Fitting a minibinder to a lipocalin-like protein from Chitinophaga

A tryptophan on one strand marked the binding site of this target, a lipocalin-like domain-containing protein from Chitinophaga. An 88-residue helical minibinder was modelled against it. Every structure and every effect on binding described here was predicted by computation, not measured.

Target sequence: MVDEILGTWENDLDDGSGLHGIWGWAYEFKADGSGTYYSWEKQTLTHQDKFSWERIGDKAIRKKDADDYQWETIEYAITIVSAPYSGRLRKLTYREVELFQYVK

Starting binder: SKREIIERLEEIYEEVEEALEEIEDKEELKEAVREIAREIREVLKDSDDPLVRHIKRALPGIINGYKHPEHALRVLLWFIEEYKAKNQ

At the start, binder residues Ala58 in helix 3 and Val75, Trp78 and Phe79 in helix 4 lay against that tryptophan, target Trp23. The loop between these helices met target Trp25, Tyr37, His47 and Asp49. Each variant was made from, and compared with, the best design so far, called the template.

Given R41H, R57I and P60K, the model expected diminished binding. In helix 3, Ile57 gave up arginine's salt bridge to target Asp15 and rested against target Asp12, while Lys60 paired with target Glu98. Binder position 41 made no lasting contact in either form. Placing a hydrocarbon beside an acidic loop was a plausible cost, and the template was kept.

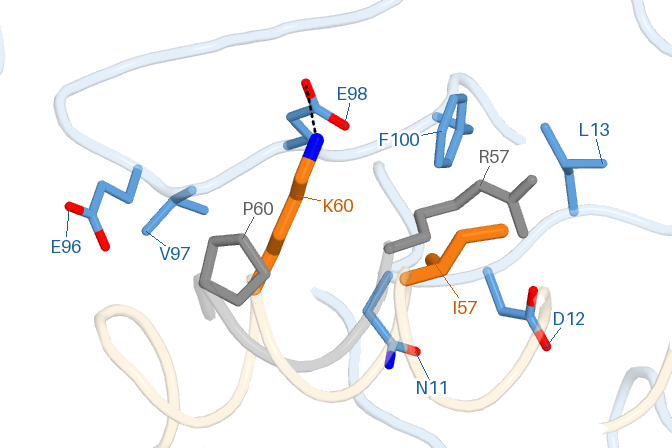
R57I and P60K near target Asp12 and Glu98, with old side chains gray, new ones orange and target residues blue. Throughout, dashed lines are the polar contacts of just the one model drawn; the text counts only contacts that most of the models share.

L51I, P60M and R74Q rendered the binder neither clearly stronger nor weaker in predicted binding. Met60 gained contact with target Glu96, but Gln74 in helix 4 lost the salt bridge to target Glu41. Ile51, like leucine, only grazed target Leu19. Gains and losses may have cancelled, and the variant was set aside.

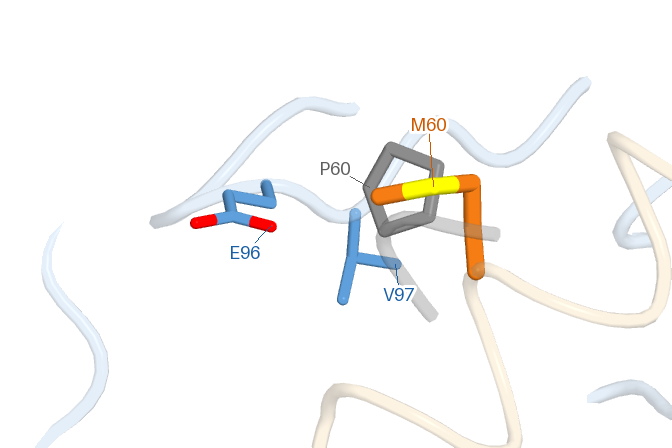
P60M beside target Glu96 and Val97.

For I55F and H71S, the model returned improved binding. In helix 4, His71 had leaned on target Ser39, Glu41 and His47, whereas the smaller serine hydrogen-bonded to that glutamate. Phe55 in helix 3 made no persistent target contact, so any contribution from it was probably indirect. Both substitutions entered the template.

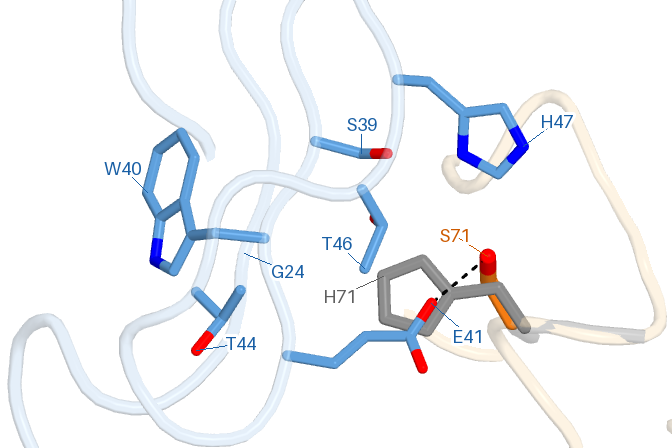
H71S among target Ser39, Glu41 and His47.

With A58L, W78D and A85E, predicted affinity was improved. Leu58 met target Asp12, where alanine had touched target Trp23. Binder Trp78 had spread over target Leu19, Ile22, Trp23 and Lys42; aspartate kept the last two and hydrogen-bonded to the tryptophan, whose ring NH suits a carboxylate partner. Glu85 stayed clear of the target. All three were carried forward, their separate effects unresolved.

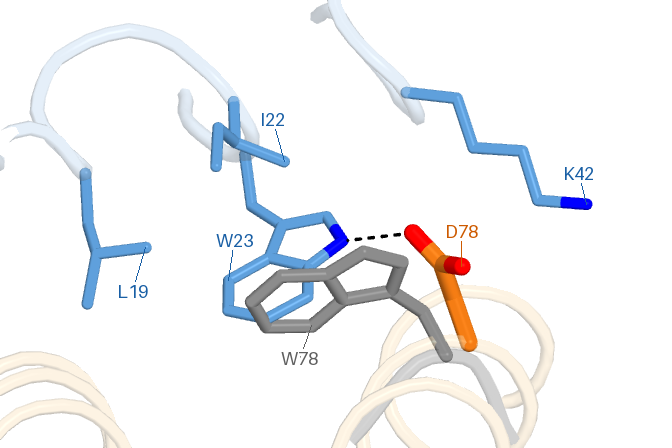
W78D with target Leu19, Ile22, Trp23 and Lys42.

Y66T, F79Y and E81K were evaluated next, and this variant was predicted to bind more weakly than the template. In the binder's loop, Thr66 lost tyrosine's packing and its hydrogen bonds to the backbone of target Gly24 and Trp40. In helix 4, Lys81 lost a salt bridge to target Lys42, although Tyr79 extended its contacts to target Leu19 and Ile22. Either loss could have mattered, and nothing was retained.

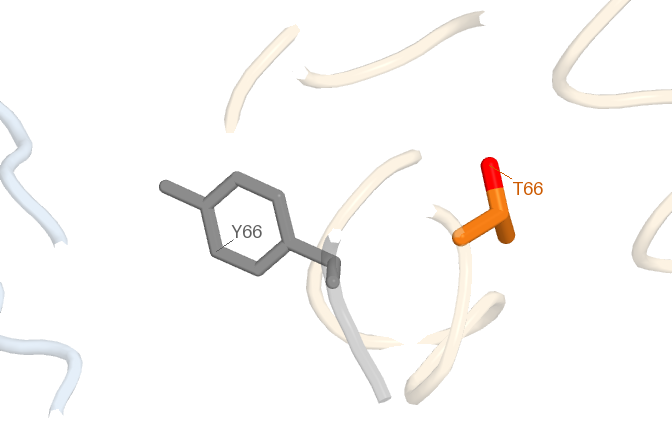
Y66T, with the old binder laid onto the new pose and no target residue near enough to draw.

For this binder, N64L, Y66G and A72D helped predicted binding. Leu64 in helix 3 exchanged a hydrogen bond to target Glu96 for packing against target Tyr94 and Arg95, whose ring and long aliphatic stem can accommodate a leucine. Binder Arg41 now paired with target Glu96. Neither Gly66 nor Asp72 held a target contact, so the tyrosine was dispensable in this combination. The variant became the template.

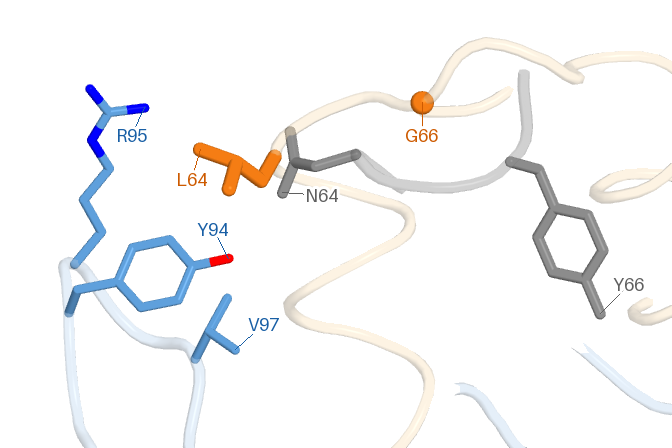
Y66G and N64L with target Tyr94, Arg95 and Val97, the old binder laid onto the new pose.

Given H68P alone, the model expected greatly diminished binding and could not place the binder reliably. His68 in the binder's loop had hydrogen-bonded to target His47 and Asp49. Proline cannot donate hydrogen bonds and also restricts the backbone, either of which could explain the result. Histidine stayed.

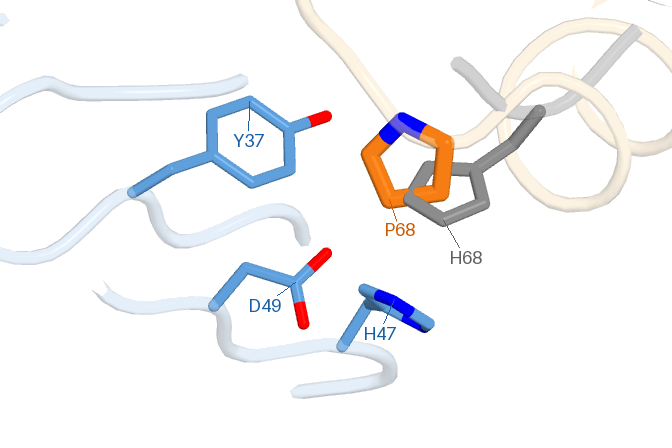
H68P with target Tyr37, His47 and Asp49.

L51R, R53L and L58N rendered the binder far less potent in the prediction, with no dependable pose. Leu51 and Leu58 had both rested on target Trp23, and Arg53 had paired with target Asp15. The variant probably mismatched helix 3 on both fronts, offering polar groups to an aromatic ring and a hydrocarbon to an acid. It was discarded.

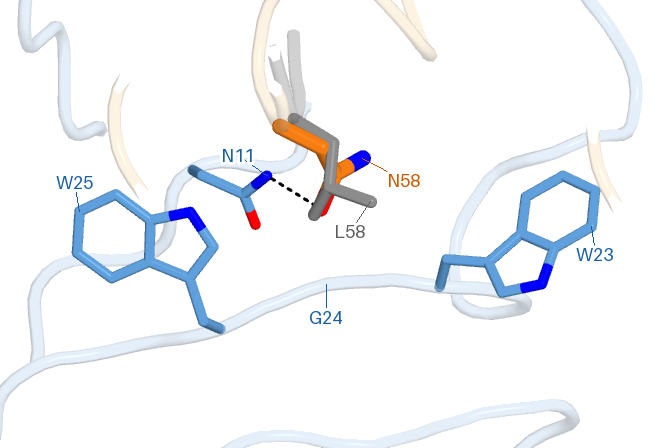
L58N with target Trp23, Gly24 and Trp25.

For R41H and G61V, the model returned severely impaired binding. His41 in helix 2 lost the salt bridge to target Glu96. Val61 pressed on target Trp25 and Val97, which glycine had only brushed, and the added contact may really have been crowding. The two explanations could not be separated, and neither substitution was kept.

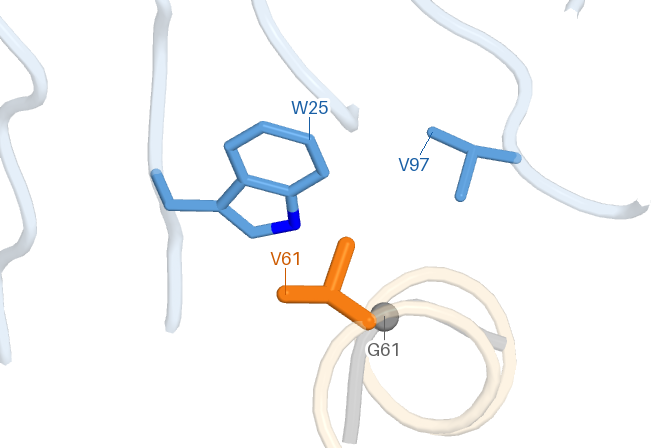
G61V beside target Trp25 and Val97.

With H54K and K67N, predicted affinity was badly compromised. His54 in helix 3 had hydrogen-bonded to target Asp12, Asp15 and Ser17 while nestling against target Leu19 and His20. Lysine formed salt bridges to both aspartates but lost the serine and histidine contacts, suggesting that charge could not replace the ring's fit. Asn67, however, also gave up a salt bridge to target Asp67. The template stood.

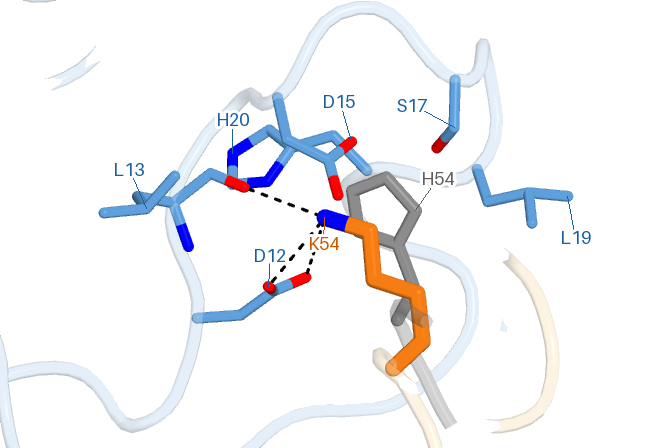
H54K among target Asp12, Asp15, Ser17, Leu19 and His20.

When L51Y, S71E and E82P were evaluated, the variant was predicted to bind far more weakly. Tyr51 still touched target Trp23, and Glu71 still bonded to target His47. Pro82 lost glutamate's contacts with target Trp23 and Lys42, and binder Asp78 lost its polar links to the same pair. Proline may have distorted helix 4, and the variant was dropped.

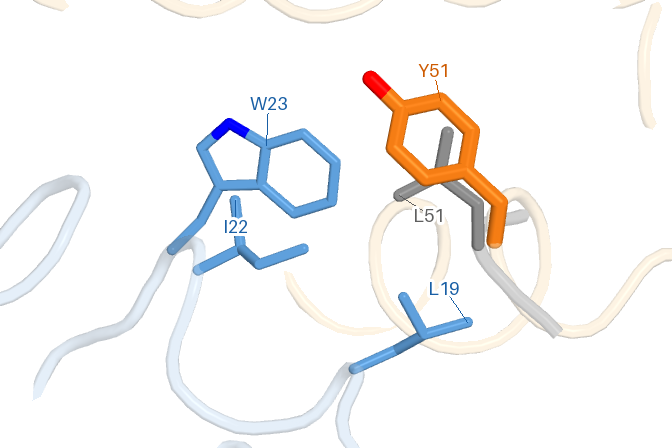
L51Y with target Leu19, Ile22 and Trp23.

For this binder, P50L, R57Y and E82M greatly hindered modelled binding. Leu50 settled against target Ser17 and Leu19, Tyr57 reached target Phe100, and Met82 met target Ile22. Yet the salt bridges from Arg57 to target Asp12 and from Glu82 to target Lys42 disappeared. New packing apparently did not repay the lost charge pairs, and the template was unchanged.

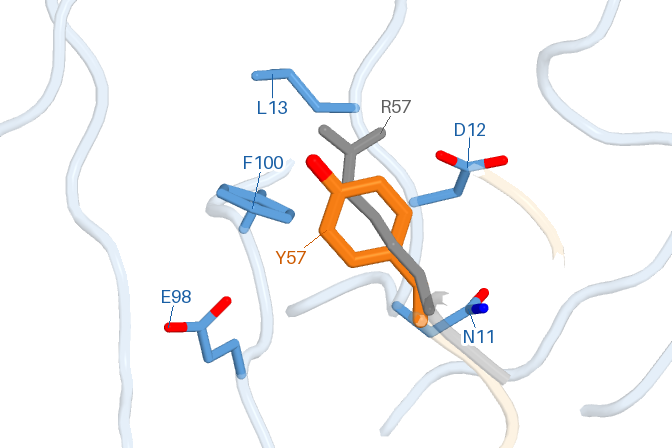
R57Y near target Asn11, Asp12 and Phe100.

Given P50L, L51V and R57Q, the model expected sharply diminished binding. Leu50 only skimmed the target, and Val51 remained on target Trp23. Gln57 preserved hydrogen bonding to target Asn11 but could not form the salt bridge to target Asp12. This again suggested a need for arginine's charge, without isolating it. None was adopted.

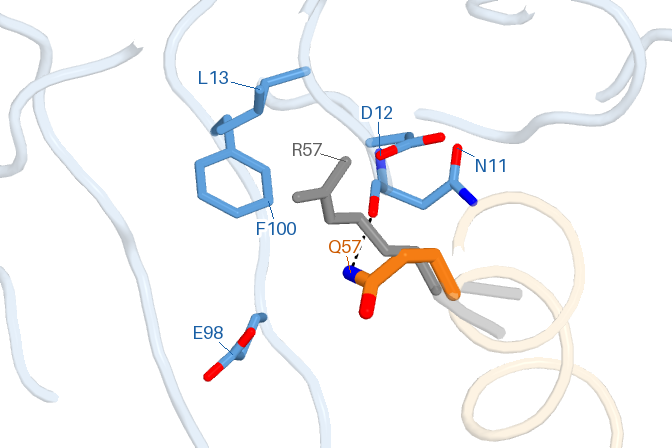
R57Q near target Asn11, Asp12 and Leu13.

P50S left the binder about as potent as before in the prediction. Serine, like proline, made only glancing contact with target Ser17 and Leu19, consistent with a helix 3 position at the rim of the interface. Proline was kept.

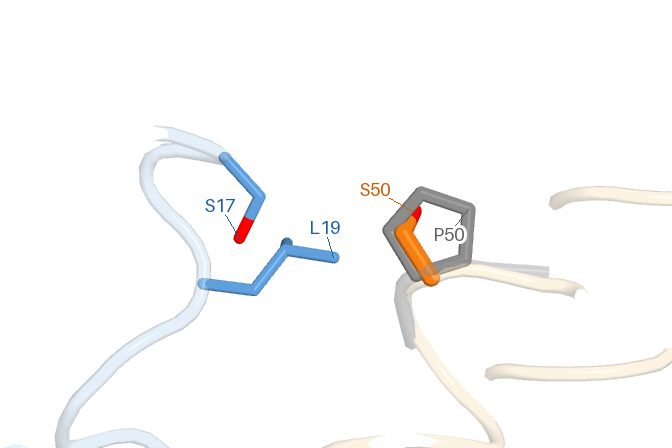
P50S beside target Ser17 and Leu19.

For L51Q, H68K and S71D, the model returned greatly impaired binding and no trustworthy pose. In the template, Leu51 had touched target Trp23, while His68 and Ser71 had both bonded to target His47. Disturbing both patches could account for the result, though the new contacts were unknown. The variant went no further.

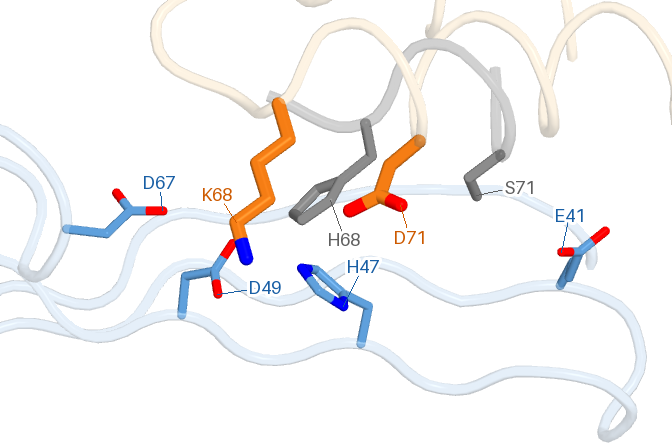
H68K and S71D with target Glu41, His47 and Asp49.

With L51E, F55D and L64I, predicted affinity was severely compromised, and the binder's placement became uncertain. Leu51 and Phe55 both lay against target Trp23 in the template, so acids there probably carried a heavy cost for burying charge. Ile64 was a milder change opposite target Tyr94 and Arg95, but could not be cleared of blame. All were rejected.

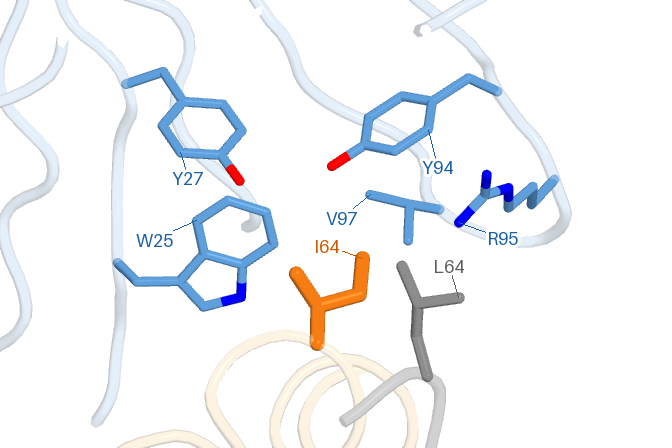
L64I near target Tyr94, Arg95 and Val97, with the variant laid onto the earlier design's pose.

P50F was evaluated alone and predicted to bind more weakly than the template. The ring lay against target Asp15 and Ser17, while binder Arg53 lost its salt bridge to that aspartate and binder His54 its packing on it. Since serine had been tolerated, bulk at this rim position probably disturbed its neighbours. Proline again remained.

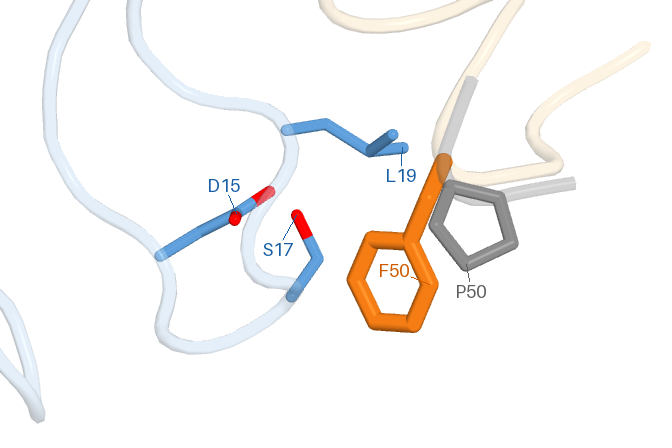
P50F with target Asp15, Ser17 and Leu19.

For this binder, I62M helped predicted binding and was carried forward. Neither side chain at this helix 3 position consistently touched the target, and no new contacts appeared elsewhere, so the contacts did not explain the gain.

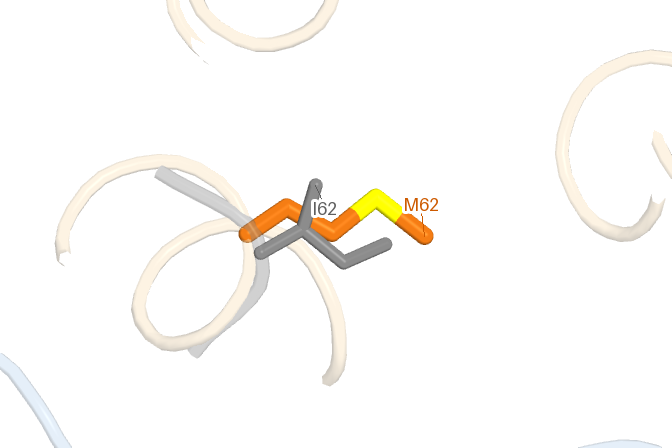
I62M, with no target residue close enough to draw.

This last variant was the best overall, with a confidently modelled interface and predicted binding far better than at the start. It carried I55F, A58L, I62M, N64L, Y66G, H71S, A72D, W78D and A85E.

Final binder: SKREIIERLEEIYEEVEEALEEIEDKEELKEAVREIAREIREVLKDSDDPLVRHFKRLLPGMILGGKHPESDLRVLLDFIEEYKEKNQ

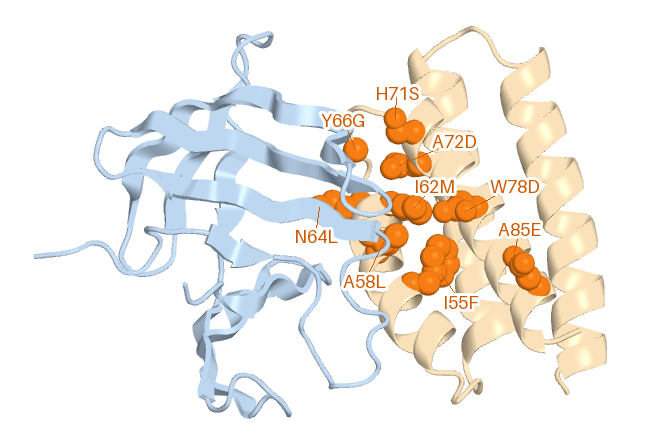
The final complex, with the target pale blue, the binder pale orange and side chains changed from the start as orange spheres.

The predictions favored a hydrophobic cradle for target Trp23, built from binder Leu51, Phe55, Leu58, Val75 and Phe79, with Asp78 supplying a hydrogen bond. Around it they favored complementary polar groups: Arg53, His54 and Arg57 for the loop bearing target Asp12 and Asp15, Arg41 for target Glu96, Lys67 for target Asp65 and Asp67, and acids at 78 and 82 for target Lys42. Binder His68 and Ser71 hydrogen-bonded to target His47, and Leu64 offered a nonpolar surface to target Arg95.

Single substitutions argued against proline at binder position 68 and a bulky ring at 50, and for methionine at 62. With less certainty, because the substitutions came in groups, the predictions favored keeping position 61 small, keeping proline out of helix 4, avoiding polar side chains at 51, 55 and 58, and preserving the salt bridges at 57 and 82 over adding more packing.